User: The target is the flagellar protein FliT from Desulfovibrionaceae: MSQCMNLLAQALDAGERELECIASGEVDGIEEAAQERGRLIEEAWSLRETEQVSVDELLEKLQKLKSMQGKLSREARSLHSNLSEDISRMKKQGRRLAGYHKATKVTPLYSRFVSKQG
The starting antibody Fv is: VH: EVQLQESGPGLVKPSETLSLTCTVSGFSVTYFAVSWVRQPPGKGLEWLGVMFSDGKTNYNSVFKSRLTISKDNSKNQVSLKLSSVTAADTAVYYCARTFESSGRLSYWGQGTLVTVSS VL: DIVLTQSPDSLAVSLGERATINCRASESLTKYNINSLHWFQQKPGQPPKLLIYRASTRESGIPDRFSGSGSRTDFTLTISSLQAEDVAVYYCHQTFSSSYTFGGGTKVEIK

Co-folded model of the target and the binder:
Amino acid sequence: MSQCMNLLAQALDAGERELECIASGEVDGIEEAAQERGRLIEEAWSLRETEQVSVDELLEKLQKLKSMQGKLSREARSLHSNLSEDISRMKKQGRRLAGYHKATKVTPLYSRFVSKQG
Amino acid sequence: EVQLQESGPGLVKPSETLSLTCTVSGFSVTYFAVSWVRQPPGKGLEWLGVMFSDGKTNYNSVFKSRLTISKDNSKNQVSLKLSSVTAADTAVYYCARTFESSGRLSYWGQGTLVTVSS
Amino acid sequence: DIVLTQSPDSLAVSLGERATINCRASESLTKYNINSLHWFQQKPGQPPKLLIYRASTRESGIPDRFSGSGSRTDFTLTISSLQAEDVAVYYCHQTFSSSYTFGGGTKVEIK
């Protein structure tokens, strides 16, 4: 059905914008895109029961969204691994960098630090 | 900063294979697709094909029999080969970042002129 | 392949006046109310630049004077108040099929 499938297409757009923001380090853009993606998926899911939806076409969109989530998760794991290694190095130096700890607590804004340097 | 740069020989002999490489920075070819587009001098744009992030390709049906697009994920590069060239293949060749959800071409390289001449 | 026919081939418009460019597709480019039709601007000696995607969405950084509309087979790019820097060739581009195509282009000049 057009509305459910339209919203899922928009969710894919938001996911790709999220990837773009991660690559460029646009922190506010990451959060906005992730929130929009979640909202669109939730709205599409609620409409699925009230619309006639092609199972094959729905599955295609869901598989693309899963692939998108895989890309986003891979970036998050890479950032986590890098930050954990940096923290371990700093423990050997005997002091913690509060800035690093603060940055990792802003989890929806996962960034490779590419944003600050361009 | 997203950048795409085309490189390769500027002169190719008729009947030989045109080979170009698109070197990408600012995004990963494992997250976004890359398209090849050409423009013969004084003429319009011709889309040649796309390399998707997962390694799948789509080609313009007119060129499909002569065209191969490949990539090297570790080098962040997408390559174009066009076999059996003629003077009609003289053009500026562009690569462009392609969003997989919409197919839109958001960032373009500067292009490289390839002349097919004896 | 989906053929995109642009009209007119060239257009001369006075500064500050409206420019209208049409793109007709040989097949519908619309599914689920999504239009897989995009507009590009190309200035002499430069690569193309994305203006509008999915028929009506402005790319980031594109001035408000550029707008797109249409659905199915008939699409329009409008420049509401032509500026000197808008002199260019404009292309429509479809991504509905697996074999993407461009329109033939429309050259916009100052009258």
């Amino acid at each position: 059905m057009s509305q459910c499938m339209n919203l899922l297409a928009q969710a894919l757009d938001a996911g790709e914008r999220e990837l773009e923001c991660i690559a460029s380090g646009e922190v506010d853009g990451i959060e906005e895109a992730a929130q929009e993606r979640g909202r669109l998926i939730e709205e599409a899911w609620s409409l699925r029961e009230t619309e006639q939806v092609s199972v094959d076409e729905l599955l295609e969109k869901l598989q693309k969204l899963k692939s998108m989530q895989g890309k986003l998760s891979r970036e998050a794991r890479s950032l986590h691994s890098n930050l954990s290694e940096d923290i371990s190095r700093m423990k050997k130096q005997g002091r913690r960098l509060a800035g690093y700890h603060k940055a990792t607590k802003v989890t929806p804004l996962y960034s490779r630090f590419v944003s600050k340097q361009g | 900063e997203v950048q795409l740069q085309e490189s390769g020989p500027g002169l190719v002999k008729p009947s030989e294979t045109l080979s170009l490489t698109c070197t990408v920075s600012g995004f990963s070819v494992t997250y976004f697709a890359v398209s090849w587009v050409r423009q013969p001098p004084g003429k319009g744009l011709e889309w040649l094909g796309v390399m998707f992030s997962d390694g799948k390709t789509n080609y313009n049906s007119v060129f499909k029999s002569r065209l191969t697009i490949s990539k090297d994920n570790s080098k962040n590069q997408v390559s174009l080969k066009l076999s059996s060239v003629t003077a009609a293949d003289t053009a500026v060749y562009y690569c462009a970042r392609t969003f997989e959800s919409s197919g839109r071409l958001s960032y373009w390289g500067q292009g490289t002129l390839v002349t097919v001449s004896s | 392949d989906i053929v995109l026919t642009q009209s007119p081939d060239s257009l001369a418009v006075s500064l500050g006046e409206r420019a209208t460019i049409n793109c007709r597709a040989s097949e519908s480019l619309t599914k689920y109310n999504i239009n897989s039709l995009h507009w590009f601007q190309q200035k002499p000696g430069q690569p193309p630049k994305l203006l509008i995607y999915r028929a009506s969405t402005r790319e980031s950084g594109i001035p408000d004077r550029f707008s797109g509309s249409g659905s199915r087979t008939d699409f329009t790019l409008t420049i509401s108040s032509l500026q000197a820097e808008d002199v260019a060739v404009y292309y429509c581009h479809q991504t509905f099929s697996s074999s993407y195509t461009f329109g033939g282009g429309t050259k916009v000049e100052i009258k």
How does it sit?

Expert: It lies across a helical surface. Numbering each chain sequentially, heavy-chain CDR-H1 covers target Leu19, Lys71 and Glu75, while CDR-H3 meets Leu12, Asp13, Glu16, Glu20 and Lys71. Light-chain CDR-L1 reaches the target's N-terminal end and Glu57. All structures and effects here are expectations from a structure prediction model, and real binding may differ.

User: Would heavy-chain E100V, in CDR-H3, tighten or loosen the grip?

Expert: Loosen it greatly, by prediction. Glu100 forms a salt bridge with target Lys71 and a backbone hydrogen bond to Glu16, despite their like charges. Valine cannot pair with lysine, and the variant has no reliable pose to inspect.

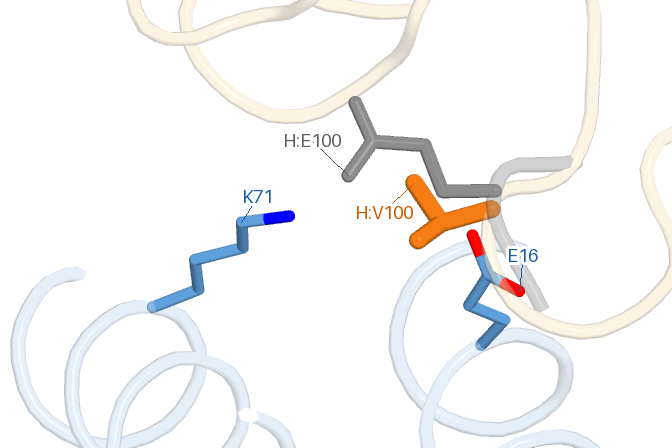
Heavy-chain E100V overlaid on the parent's pose near target Glu16 and Lys71, with the old side chain gray, the new orange and target residues blue. Throughout, dashed lines are the polar contacts of just the one model drawn; some don't hold up in repeat predictions, and the text doesn't count them.

User: Imagine only heavy-chain F99Y, next door. How does affinity compare?

Expert: Predicted affinity is comparable. Both rings rest against target Glu16, and tyrosine's added hydrogen bond to Glu20 brings no clear benefit. Phe99 stays.

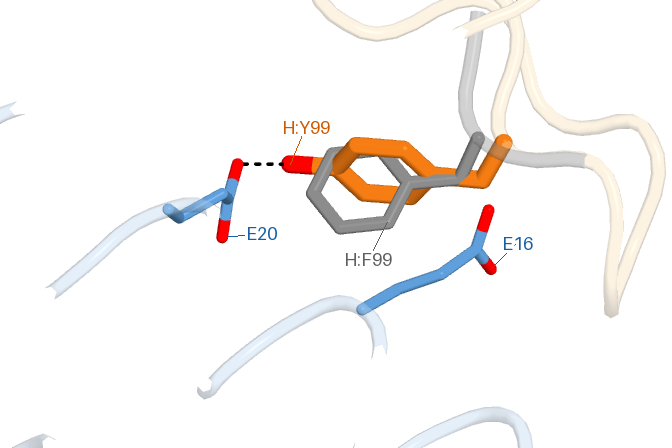
Heavy-chain F99Y beside target Glu16 and Glu20.

User: Is heavy-chain F32I, in CDR-H1, beneficial, detrimental or neutral?

Expert: Neutral, as modelled. Phe32 packs against target Glu16, Leu19 and Glu20, whereas isoleucine makes no lasting contact, and heavy-chain Tyr31 loses its backbone bond to Lys71. Heavy-chain Phe27 now meets target Leu19 and Ala23, perhaps compensating. Phe32 stays.

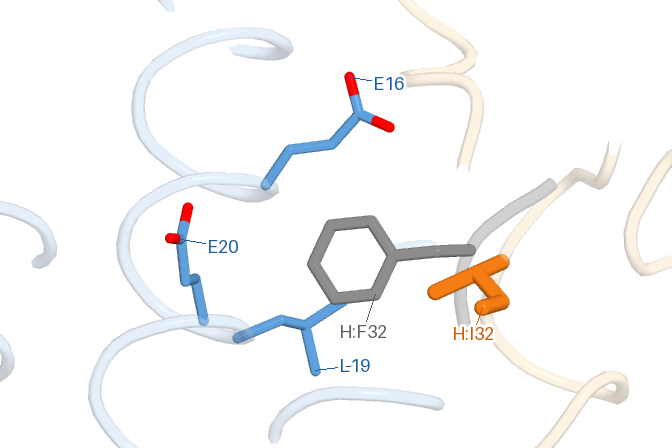
Heavy-chain F32I with target Glu16, Leu19 and Glu20.

User: What does light-chain I34L, in CDR-L1, do to the grip?

Expert: It is expected to tighten it, and this variant becomes the parent. Both isomers lean on target Asn6. Leucine branches farther from the backbone and may fit more comfortably, but the contacts don't explain the gain.

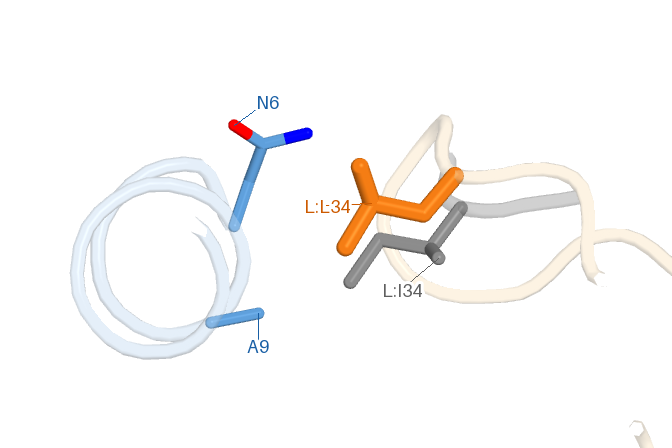
Light-chain I34L near target Asn6 and Ala9.

User: How does affinity compare with heavy-chain G103Y, in CDR-H3?

Expert: It is predicted to be lower. Gly103 has no stable target contact, while tyrosine hydrogen-bonds to target Lys64. However, heavy-chain Phe32 leaves target Glu20, and light-chain Tyr32 trades packing on Asn6 for Glu57. The bulky ring may disturb the loops' seating.

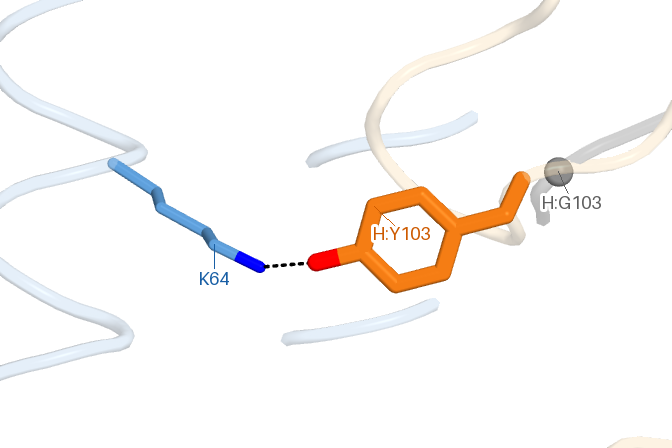
Heavy-chain G103Y and target Lys64.

User: Which label fits heavy-chain Y31I, in CDR-H1?

Expert: Beneficial, by prediction, so it joins I34L in the parent. Isoleucine gives up tyrosine's hydrogen bond to target Glu75, keeps the backbone bond to Lys71 and the packing on both, and adds Leu19. A compact hydrophobe plausibly suits this patch of leucine and side-chain carbons.

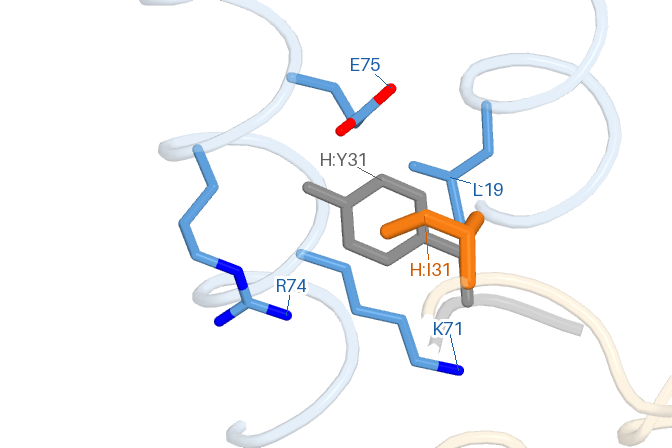
Heavy-chain Y31I among target Leu19, Lys71, Arg74 and Glu75.

User: Would light-chain Y32N, in CDR-L1, tighten or loosen the hold?

Expert: Likely neither, the model suggests. Asparagine retains tyrosine's packing on target Ser2, Met5 and Asn6 and its backbone bond to Asn6. A new hydrogen bond to Ser2's backbone may offset the one lost to Glu57. Tyr32 stays.

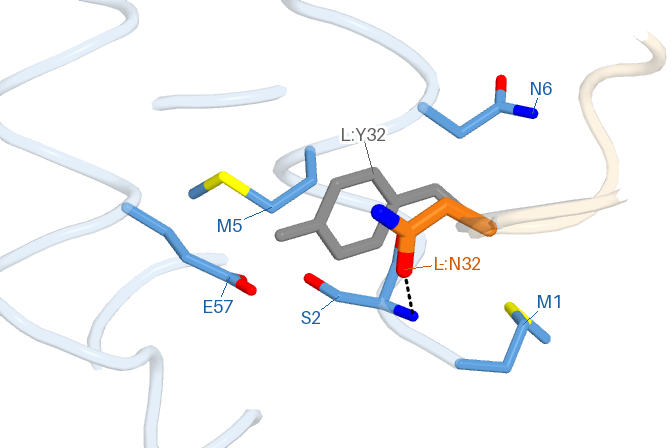
Light-chain Y32N with target Met1, Ser2, Met5, Asn6 and Glu57.

User: Suppose the only change is the neighboring light-chain K31R. What happens to affinity?

Expert: Computed affinity is roughly unchanged. Either positive side chain forms the salt bridge to target Glu57, and extra packing there by light-chain Tyr32 makes no evident difference. Lys31 stays.

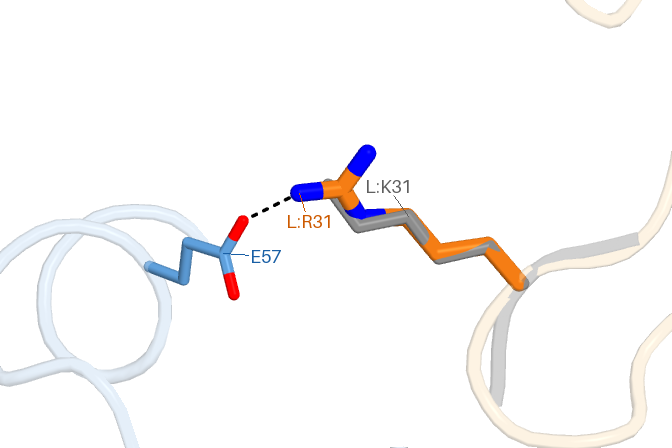
Light-chain K31R facing target Glu57.

User: How would you label light-chain Y32F?

Expert: Predicted neutral, leaving the parent unchanged. Phenylalanine keeps the contacts with target Ser2, Met5 and Asn6, and rests against Glu57 instead of hydrogen-bonding to it. The hydroxyl appears dispensable.

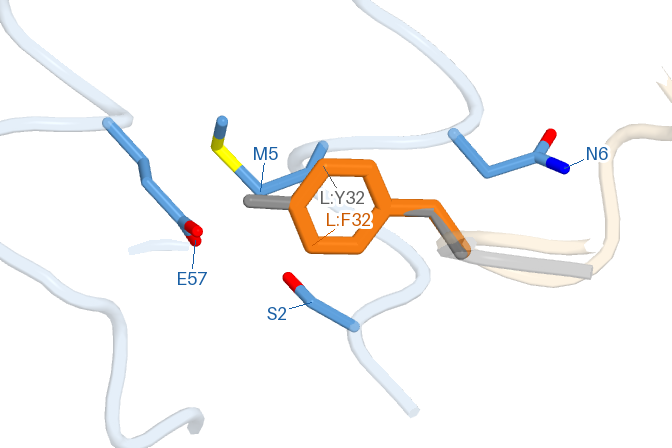
Light-chain Y32F beside target Ser2, Met5, Asn6 and Glu57.

User: Does heavy-chain F32Y strengthen or weaken the grip?

Expert: It weakens the modelled grip. Packing on target Leu19 and Glu20 gives way to a hydrogen bond with Leu19's backbone. Heavy-chain Ser102 and Arg104 engage target Glu16, but Glu100 loses its backbone bond there and Ser101 releases Asp13. Since isoleucine is tolerated, the cost may lie in accommodating the hydroxyl, which seems to rearrange CDR-H3.

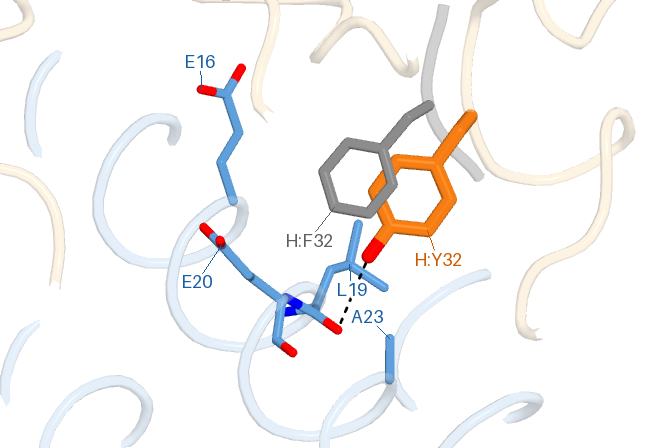
Heavy-chain F32Y near target Glu16, Leu19, Glu20 and Ala23.

User: Picture the parent with heavy-chain R97L, at the base of CDR-H3. How does affinity compare?

Expert: Expect lower affinity. Arginine's salt bridge with target Glu20 disappears, and leucine makes no consistent contact. Heavy-chain Tyr107 hydrogen-bonds to Glu20 instead, but light-chain Glu59 also comes close to that acid, probably adding repulsion.

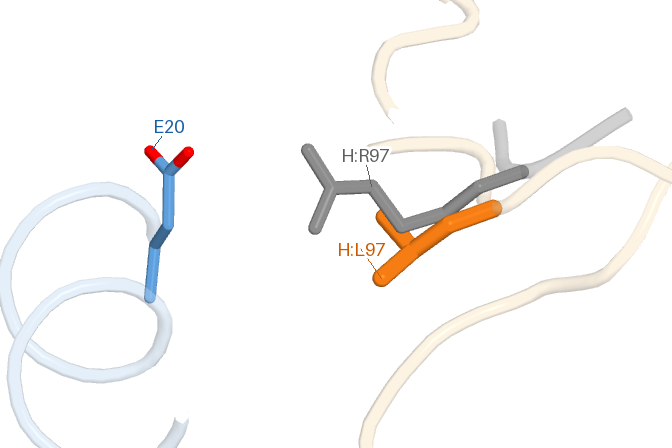
Heavy-chain R97L and target Glu20.

User: And heavy-chain R97K: beneficial, detrimental or neutral?

Expert: Beneficial in the prediction, and it is carried forward. Lysine preserves the salt bridge with target Glu20, while heavy-chain Phe32 gains packing on Glu16. The slimmer side chain may supply the charge while letting that ring settle.

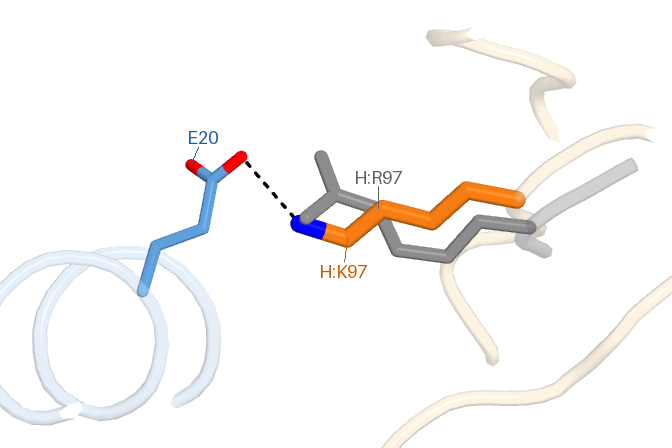
Heavy-chain R97K facing target Glu20.

User: Would light-chain Y32W tighten or loosen the grip?

Expert: Probably neither, as computed. Tryptophan loses tyrosine's contact with target Ser2 and hydrogen bond to Glu57, but covers Met5, Asn6, Glu57 and Lys61 and keeps the backbone bond to Asn6. The exchange looks even, and Tyr32 stays.

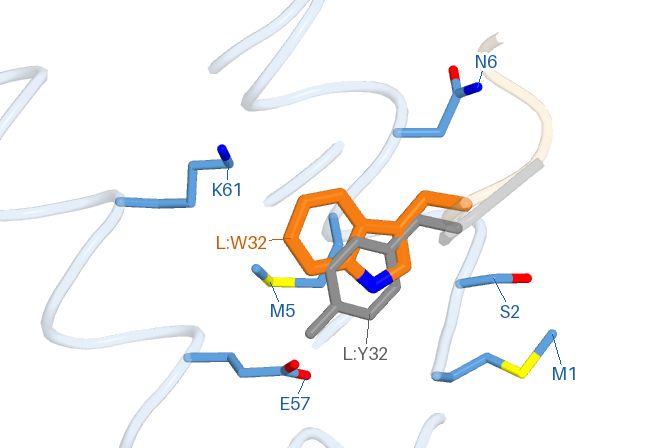
Light-chain Y32W with target Met1, Ser2, Met5, Asn6, Glu57 and Lys61.

User: Imagine heavy-chain S53Y, in CDR-H2. Where does affinity go?

Expert: Down, according to the model. Serine hydrogen-bonds to target Lys71, whereas tyrosine packs against it and bonds to Ser67. Heavy-chain Ser101 also loses a hydrogen bond to target Glu16. A small polar group seems to suit this spot better.

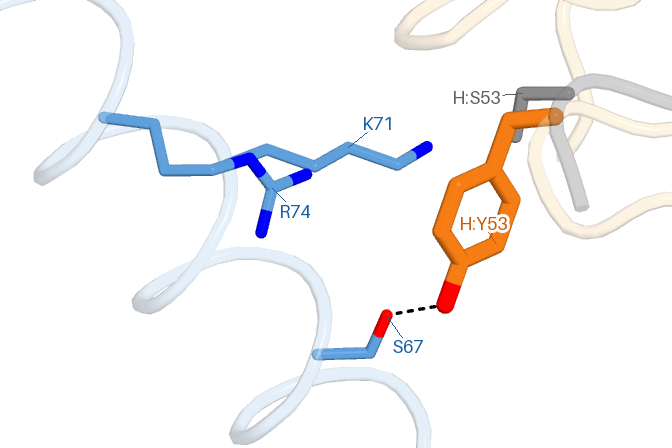
Heavy-chain S53Y near target Ser67, Lys71 and Arg74.

User: What label does light-chain Y32V get?

Expert: Detrimental, by prediction. Valine touches target Ser2, Met5 and Asn6 and keeps the backbone bond, but loses the hydrogen bond to Glu57. Phenylalanine and asparagine lose that harmlessly, so perhaps valine suffers because it offers neither a broad ring nor a replacement polar bond.

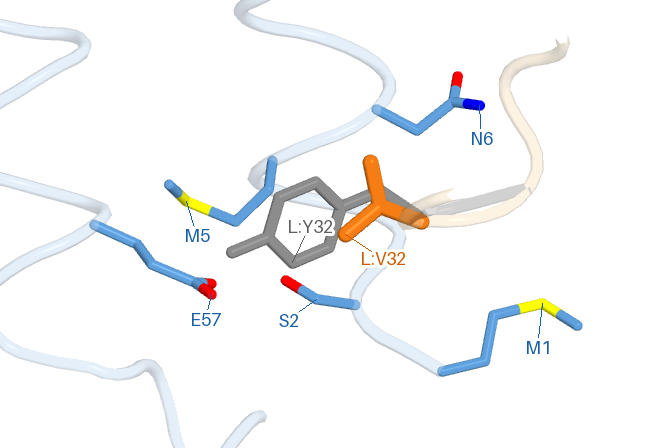
Light-chain Y32V beside target Met1, Ser2, Met5, Asn6 and Glu57.

User: What does light-chain Y32G do to the hold?

Expert: The predicted hold is far looser. Tyrosine's packing and hydrogen bonds vanish, and glycine only grazes target Met1 and Asn6. Light-chain Leu34 leaves Asn6, while heavy-chain Phe32 and Ser101 lose packing and a hydrogen bond, respectively, at target Glu16. A side chain here probably steadies the wider interface.

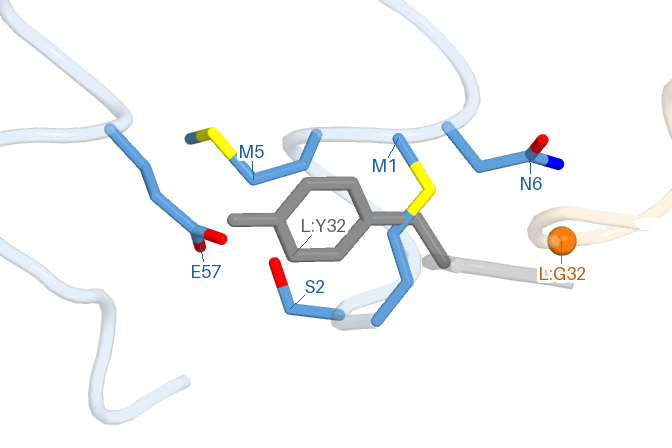
Light-chain Y32G with target Met1, Ser2, Met5, Asn6 and Glu57.

User: With only heavy-chain E100N changed, how does affinity compare?

Expert: Predicted affinity is much lower. Asparagine keeps the backbone bond to target Glu16 and adds another hydrogen bond there, but the Lys71 salt bridge goes. Heavy-chain Ile31 also loses its backbone bond to Lys71, and Phe32 and Ser101 lose packing. Together with valine's result, this suggests that glutamate's charge and reach anchor the region.

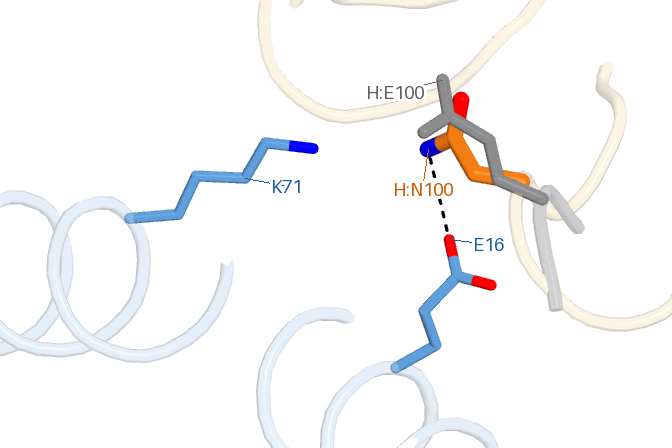
Heavy-chain E100N with target Glu16 and Lys71.

User: Which design is best overall, and what does this target want?

Expert: The best combines light-chain I34L with heavy-chain Y31I and R97K, and is predicted to bind far better than the start: VH: EVQLQESGPGLVKPSETLSLTCTVSGFSVTIFAVSWVRQPPGKGLEWLGVMFSDGKTNYNSVFKSRLTISKDNSKNQVSLKLSSVTAADTAVYYCAKTFESSGRLSYWGQGTLVTVSS VL: DIVLTQSPDSLAVSLGERATINCRASESLTKYNLNSLHWFQQKPGQPPKLLIYRASTRESGIPDRFSGSGSRTDFTLTISSLQAEDVAVYYCHQTFSSSYTFGGGTKVEIK

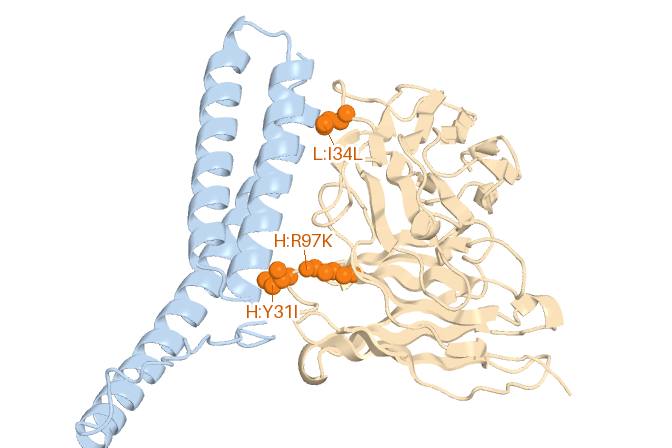
The final complex, with the target pale blue, the binder pale orange and the substituted side chains as orange spheres.

The predictions favor complementary charges: heavy-chain Glu100 against target Lys71, and a positive residue at heavy-chain 97, preferably lysine, against Glu20. At light-chain 31, lysine or arginine serves target Glu57. Heavy-chain Ser101 and light-chain Arg54 also hold target Asp13, though neither is varied here.

For packing, they favor isoleucine at heavy-chain 31 beside target Leu19 and leucine at light-chain 34 against Asn6. Light-chain 32 accepts an aromatic ring or asparagine over the target's N-terminal end, and heavy-chain 32 accepts phenylalanine or isoleucine.

They argue against removing the charges at heavy-chain 97 and 100, placing valine or glycine at light-chain 32, and introducing tyrosine at heavy-chain 32, 53 or 103, where each new hydrogen bond comes at the expense of existing contacts.